Antibody Fv variants against an IS110-like transposase domain

The target was a transposase IS110-like N-terminal domain-containing protein from Actinomycetes: MDVVHPRCAGIDCSKKDAKVCVRIQGHGRRGASSTVTTWGAMTSQILALREHLIAQKVTCVVIESTSDYWKPFYYLLDDELNMMLINASRVRNVPGRKTDVSDAAWLADLGAHGLVTASLVPPPPIRVGGK

The starting Fv was: VH: QVQLQESGPGLVKPSQTLSLTCSFSGFSLSTTQFRVGWIRQPSGKGLEWLAHINWIDHKRYNPSLKSRLTISKDTSKNQVSLKITSVTAADTAVYFCAHAPPFINGYTYWGQGTLVTVSS VL: DIQMTQSTSSLSASVGDRVTITCRASQSISGKLNWYQQKPGKAVKLLIYYADQLASGVPSRFSGSGSGTDYTLTISSLQQEDFATYFCQQFRSHPRTFGQGTKLEIK

Here is the predicted structure of the unmutated complex.
């Protein structure tokens, strides 16, 4: 099967918020549906995001590591959700990437098809072996 | 090819601290996003989940053992350790470590287990 | 804590039989359930994760199903090597909990 995670989310973090795409694979002739929402980076909003993803029965969550903005989301979501951190720069030029989709939707699509490899983020201040 | 090996004392006296180590081969704790758990099985009984630790040092413990448990990792030695303080005969069991990769919420690889007996 | 109950502790069957093992959760776990196989002297093996996903290297005669509180593991045609104890385990909440196990004995 080309889709490994039929209910998957992608999280694209910025300083003040995150764009979150929930991608749900359709049945039969139906394709995937993608819904992008925006969530603040404060603890109460991240916990609300957690409950939203649980209610959507998301089985995997892909989150990008190219900044430090992912950390509050990862730490609060990891407790109840199956998380994978990726380095998006390693997949930016992957053949077949559609540059006209949002980064959150692109992350969810990668997760749904099992096209992600988890990355190691080294401890601050040294980023040894982060490749 | 992932392999896990438990190491423990075999015999521990009541009230002492039980120390267990899980050693890994076939992958590196310093370069992977892992979740490692400890599970025990008393003779002829079911499995009891004890604790887990993941690659960002996020830890969870079974509240039935309360503060007696400490899980830690040493990525430079490719090891995860568990300590159980103030042991009693009820802590006699086979102890397993187990590994879960990302996106699989199940323990894919288990060690063979190590028997720990708590006896005077 | 979410309690996992396997109502049958021991089951006897013959090679070729269709075998069903059941597991019930004390509250809805939304499919967050794994099945494991344990044989004496062998490492525990993950069979099924997320209620119905077959783990890598597991024969297709194994399948899982269920929702809410009620889950089943099915072996469509029992083989000699399937003599083992089978455990369900929930991962909906902490602590993770296991059923008490169902020992499958080959006649």
């Amino acid at each position: 099967m080309d889709v490994v995670h039929p209910r998957c989310a992608g999280i694209d973090c910025s300083k003040k918020d995150a764009k979150v795409c929930v991608r749900i694979q359709g049945h039969g002739r139906r394709g995937a549906s993608s819904t992008v929402t925006t969530w603040g980076a404060m603890t109460s909003q991240i916990l609300a995001l957690r409950e939203h993803l649980i209610a959507q029965k998301v089985t995997c969550v892909v989150i990008e590591s190219t900044s430090d903005y992912w950390k509050p989301f990862y730490y609060l979501l990891d407790d109840e959700l199956n998380m994978m951190l990726i380095n998006a720069s390693r997949v930016r030029n992957v053949p077949g990437r559609k540059t006209d989709v949002s980064d959150a939707a692109w992350l969810a699509d990668l997760g749904a098809h099992g096209l992600v490899t988890a990355s190691l983020v080294p401890p601050p201040p040294i980023r040894v072996g982060g490749k | 090819q992932v392999q896990l090996q438990e190491s423990g004392p075999g015999l521990v006296k009541p009230s002492q601290t039980l120390s267990l180590t899980c050693s890994f081969s076939g992958f590196s704790l310093s370069t992977t996003q892992f979740r490692v758990g400890w599970i025990r099985q008393p003779s002829g009984k079911g499995l009891e989940w004890l604790a887990h630790i993941n690659w960002i040092d996020h830890k969870r413990y079974n509240p039935s053992l309360k503060s007696r448990l400490t899980i830690s990792k040493d990525t430079s030695k490719n090891q995860v350790s568990l300590k159980i303080t103030s042991v009693t005969a009820a802590d006699t069991a086979v102890y397993f470590c187990a590994h879960a990769p990302p996106f699989i919420n199940g323990y894919t690889y288990w060690g063979q287990g190590t028997l720990v007996t708590v006896s005077s | 804590d979410i309690q996992m109950t396997q109502s049958t502790s021991s089951l006897s069957a013959s090679v070729g039989d269709r075998v069903t093992i059941t597991c019930r959760a004390s509250q809805s776990i939304s499919g967050k359930l794994n099945w494991y196989q344990q044989k004496p002297g062998k490492a525990v093996k993950l069979l099924i994760y997320y209620a119905d996903q077959l783990a890598s290297g597991v024969p297709s005669r194994f399948s899982g199903s269920g929702s809410g509180t009620d889950y089943t593991l099915t072996i469509s045609s029992l083989q000699q090597e399937d003599f083992a104890t089978y455990f369900c385990q929930q991962f909906r909440s902490h602590p993770r909990t296991f059923g008490q196990g169902t020992k499958l004995e080959i006649k």

Every structure and every effect on binding described here was computed, and none was measured. Numbering is sequential along each chain. HC and LC mark the antibody's heavy and light chains, and each candidate was built on the template, the best design at that point.

In the starting model, HC R35, N54, H58 and R60 surrounded the acidic helix residues D78 and D79 of the target. HC W55 and I56 lay against target Y74, and HC Q33 hydrogen-bonded to the backbone of target L85 and S119. CDR-H3 covered target C60, V62, N82 and M84, while LC Y50 rested on target T59.

For the HC F103I/N105S candidate, predicted affinity fell relative to the template. HC F103 had covered the hydrophobic target residues C60, V62, M84 and V116, and HC N105 had touched target N82. Smaller side chains may have filled this surface less well, but the model could not place the candidate reliably.

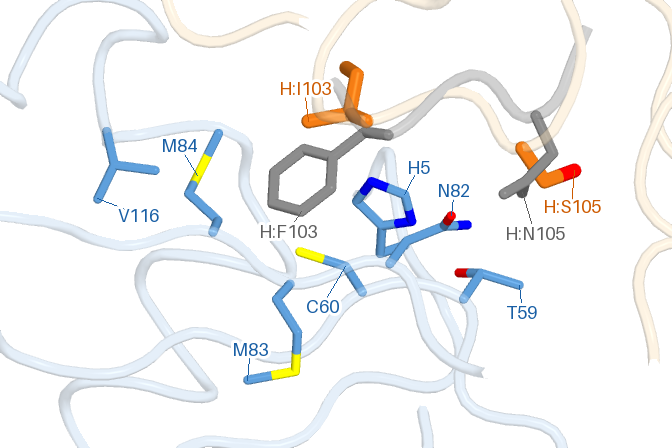
HC F103I/N105S is shown near target C60, N82 and M84, with old side chains gray, new ones orange and target residues blue. Throughout, dashed lines are the polar contacts of just the one model drawn; the description keeps to bonds found in a majority of the models.

HC S30F/LC Q53F was expected to improve binding greatly, and it became the template. LC Q53 had made no stable contact, whereas the phenylalanine lay against target T59. HC position 30 only traded a glancing contact with target L120 for one with P124. Elsewhere, HC I104 and LC Y50 gained hydrogen bonds to target N82 and V58, and HC Q33 lost its bond to target S119. Covering T59 plausibly helped, though neither mutation was tried alone.

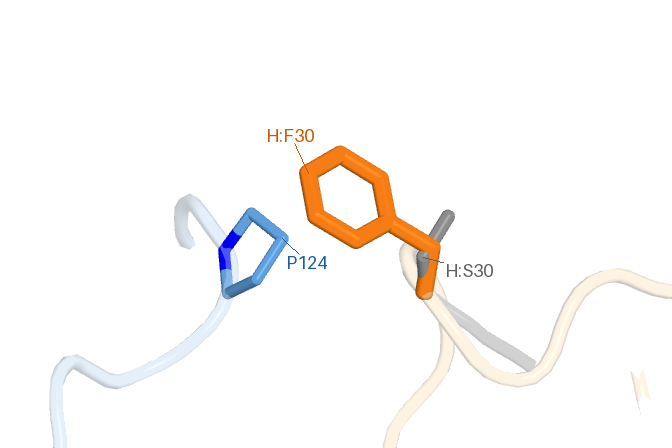
HC S30F is shown beside target P124.

In the predictions, HC I56Q/LC K32W appeared to compromise binding severely. HC I56 had sat against target Y74 and P125, while LC K32 had touched target I54 and bonded to the E80 backbone. No dependable complex emerged. A polar amide may have suited the first site poorly, or tryptophan may have crowded the second.

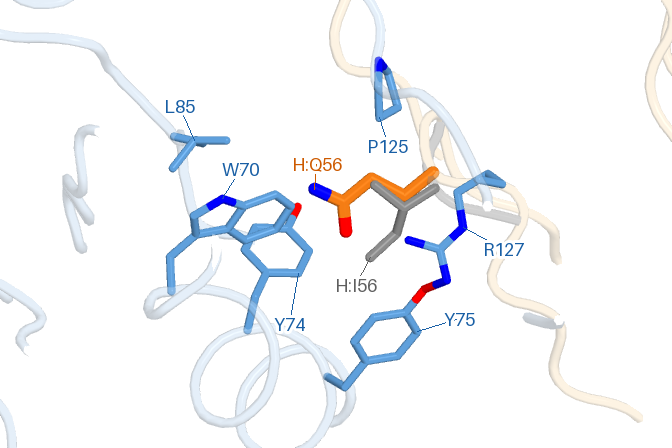
HC I56Q is laid onto the template's pose near target Y74, Y75 and P125.

HC K59Y/A100T was predicted to come out level with the template, which was kept. The tyrosine met target G130, where lysine had only brushed K131, and HC position 100 made no lasting contact before or after. Added contact at the target's chain end seemed to be worth little.

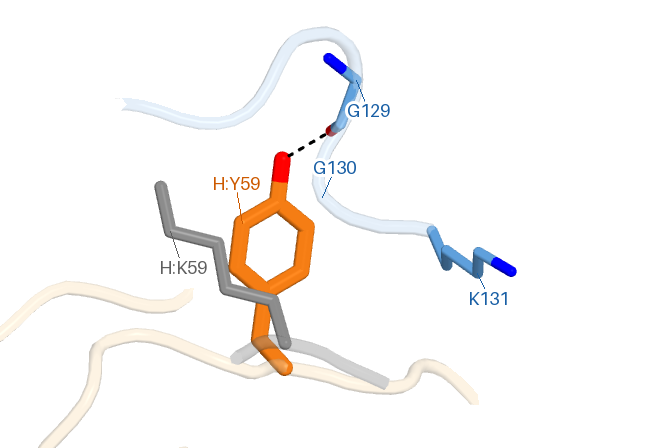
HC K59Y is shown with target G129, G130 and K131.

With HC T31L/K59T, the target was expected to be held more weakly. The leucine gained contact with target L120, and HC position 59 lost its faint touch on target K131. HC W55 also left target P125, although HC Q33 and R60 added contacts. These mixed changes did not clearly explain the decline.

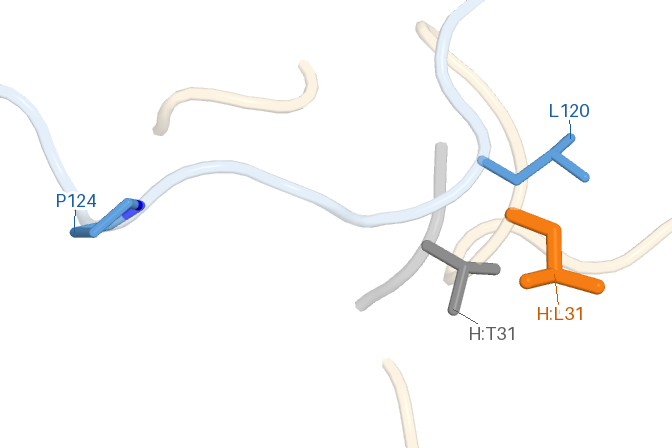
HC T31L is shown with target L120 and P124.

For HC Q33M/N105H, computed affinity fell far below the template's. HC Q33 and N105 had hydrogen-bonded to the target backbone at L85 and N82, respectively. Methionine cannot replace an amide's hydrogen bonds, and histidine has a different shape from asparagine. Either might have mattered, but the candidate's placement was too uncertain to tell.

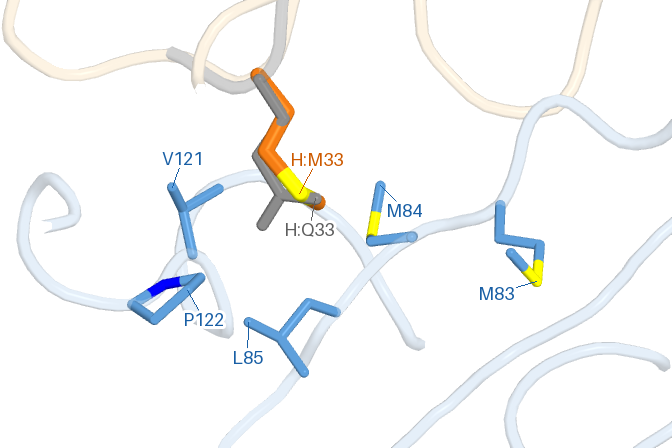
HC Q33M is laid onto the template's pose near target M84, L85 and V121.

HC N54R was expected to weaken binding sharply. The asparagine had hydrogen-bonded to target D78, and the arginine formed salt bridges with both D78 and D79. However, HC H58 lost its own bond to D78, HC W55 left target P125, and LC Y50 lost its bond to target V58. The long side chain probably disturbed a closely fitted polar cluster, at a cost that complementary charge could not repay.

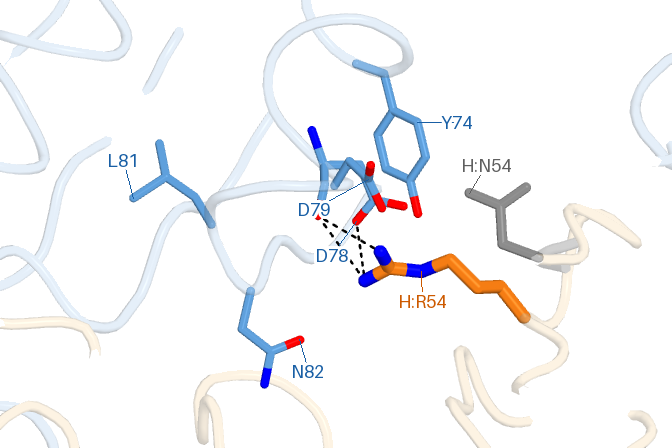
HC N54R is shown with target Y74, D78 and D79.

In the models, HC A100S/LC F91S appeared to boost binding, and both mutations were carried forward. The alanine had made no stable contact, but HC S100 bonded to target N82 through both side chain and backbone. LC position 91 stayed at the margin, near target E80, while LC Y49 and Y50 gained contacts with target T59 and K57. A small hydroxyl seemed to suit N82, which the earlier threonine had not engaged, although removing the LC ring may also have contributed.

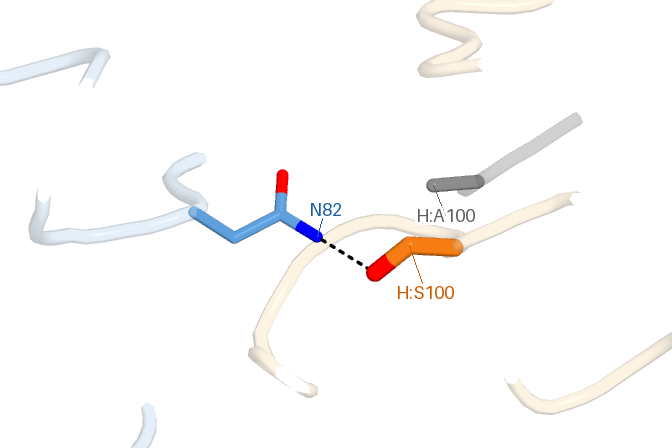
HC A100S is shown beside target N82.

HC Q33N/LC H94T was predicted to finish far behind the template. HC Q33 had bonded to the backbone of target L85 and S119, whereas asparagine, one methylene shorter, kept only a contact with target M84. LC position 94 lost its contact with target D79. The antibody also shifted, and HC S100 lost a bond to target N82. Insufficient reach at HC position 33 was a plausible cause, but it could not be separated from the LC mutation.

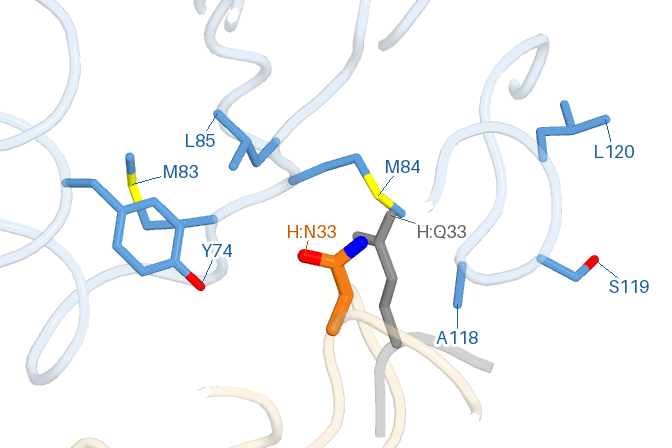
HC Q33N is shown with target M84, L85, A118 and S119.

With LC K32L, the target was predicted to be held more tightly, and this candidate became the template. Leucine kept the contact with target I54 and gave up lysine's hydrogen bond to the E80 backbone. HC R35 and N105 gained contacts with target N82 and E80, while some HC contacts with target Y74 and D78 lapsed. A nonpolar side chain probably matched the helix residue I54 better than a charged one, which is costly to strip of water.

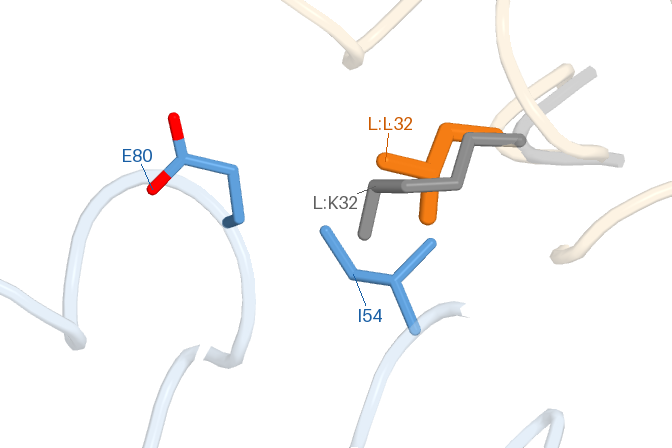
LC K32L is shown with target I54 and E80.

For LC R92K/R96L, predicted affinity stayed level, and the template was retained. Lysine preserved the salt bridge to target E51, along with the nearby like charge of target R50. Leucine lost the bond from LC R96 to the target D79 backbone, suggesting that this bond was dispensable.

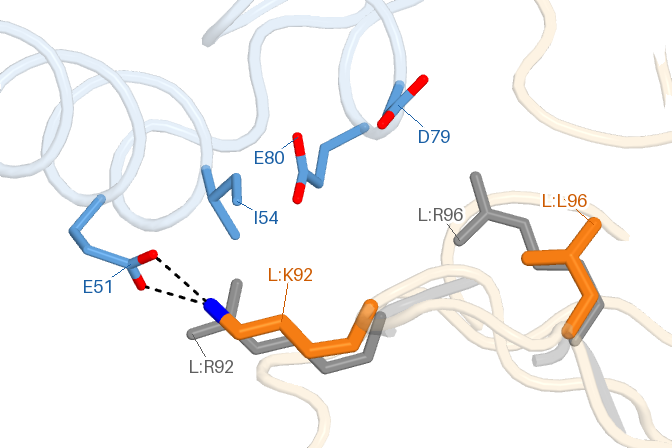
LC R92K/R96L is shown with target E51, I54, D79 and E80.

HC P101S was expected to leave binding about as it was, and it was not adopted. Both residues bonded to target N82 through their backbone, which may explain why the side chain mattered little. LC H94 gained a bond to target D79, while LC D52 lost its salt bridge to target K57.

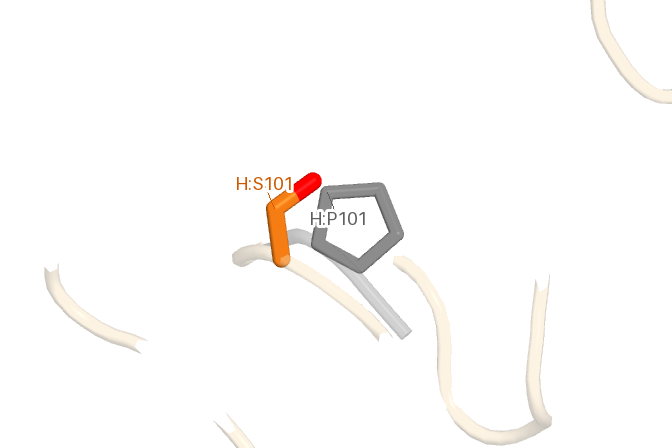
HC P101S is shown with no target residue near enough to draw.

By the calculations, HC T31V/F103V appeared to be neutral, so the template stood. HC V31 gained a backbone bond to target V121. HC V103 kept target C60, M84 and the backbone bond to N82, but no longer reached H5 or V62. The ring thus seemed replaceable here, perhaps with compensation from HC V31. This cast suspicion on HC N105S in the first candidate, although the templates differed.

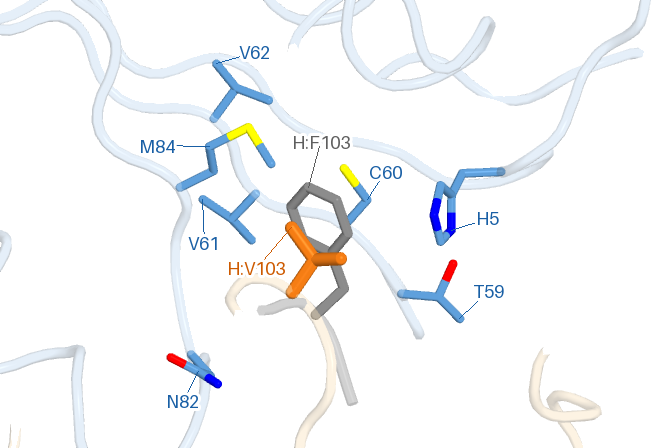
HC F103V is shown with target H5, C60, V62, N82 and M84.

LC F53T was predicted to come out even with the template and was not kept. Threonine only grazed target T59, while HC W55, HC F103 and LC Y50 picked up other contacts. The ring was apparently unnecessary in this template, which cautioned against crediting LC Q53F alone for the earlier gain.

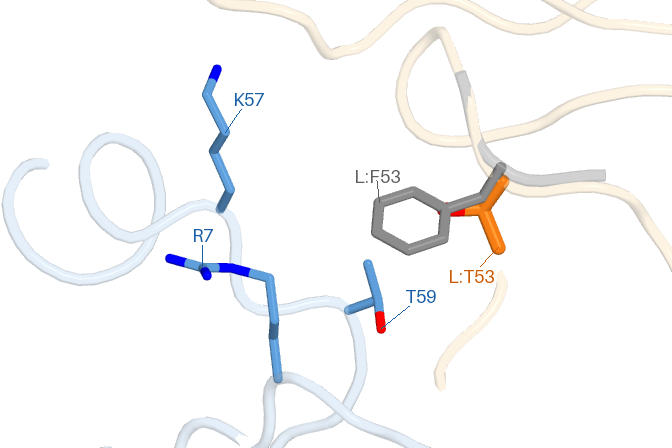
LC F53T is shown with target R7, K57 and T59.

With HC R35S/P102D, the target was expected to be held far more weakly. Serine lost the arginine's salt bridge to target D78 and its bonds to the D78 and D79 backbone. Aspartate still touched target M84, but set a charge against a hydrophobic side chain. HC S100 and P101 also lost bonds to target N82. Either mutation could have caused the drop.

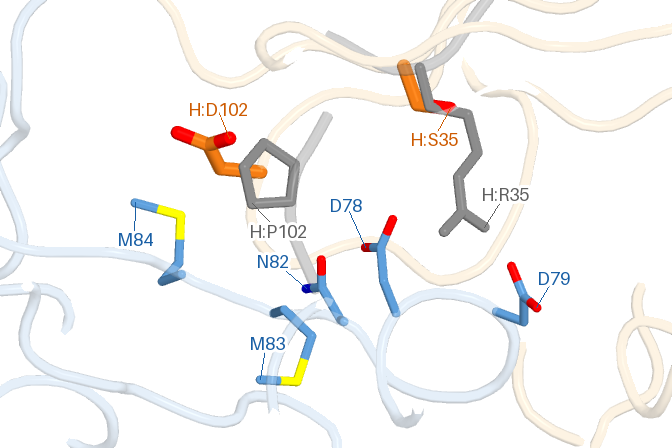
HC R35S/P102D is shown with target D78, D79, N82 and M84.

The best design carried HC S30F/A100S and LC K32L/Q53F/F91S, and it was predicted to bind far better than the start.

Its sequence was: VH: QVQLQESGPGLVKPSQTLSLTCSFSGFSLFTTQFRVGWIRQPSGKGLEWLAHINWIDHKRYNPSLKSRLTISKDTSKNQVSLKITSVTAADTAVYFCAHSPPFINGYTYWGQGTLVTVSS VL: DIQMTQSTSSLSASVGDRVTITCRASQSISGLLNWYQQKPGKAVKLLIYYADFLASGVPSRFSGSGSGTDYTLTISSLQQEDFATYFCQQSRSHPRTFGQGTKLEIK

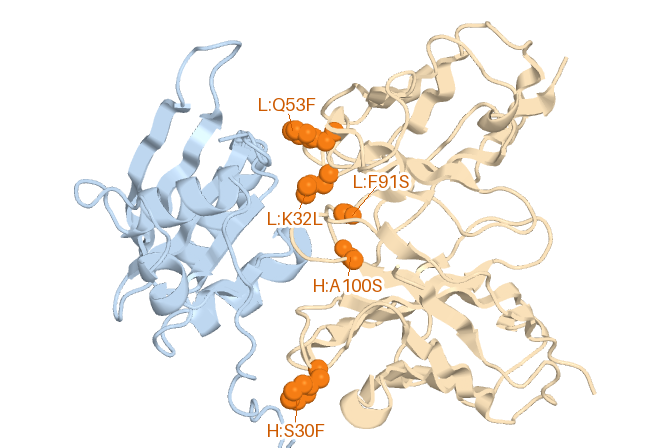
The final complex is shown with the target pale blue, the antibody pale orange and the side chains that differ from the start as orange spheres.

Overall, the predictions favored a close polar fit around target D78 and D79, with nonpolar contacts on the neighboring surfaces. The clearest evidence came from single mutations, which favored compact asparagine over arginine at HC position 54 and leucine over lysine at LC position 32, facing target I54. Paired mutations pointed less directly to keeping HC R35 at the acidic helix, HC Q33 within reach of the target L85 backbone, and HC S100 and N105 as small hydrogen-bonding partners around target E80 and N82. They likewise favored nonpolar HC I56 on target Y74 and HC P102 on target M84.

The models tolerated a smaller hydrophobic residue at HC position 103 when paired with HC T31V, as well as substitutions at HC position 101 and LC positions 53, 92 and 96. They argued against crowding target D78, shortening or removing the HC Q33 amide, and placing charge against target M84.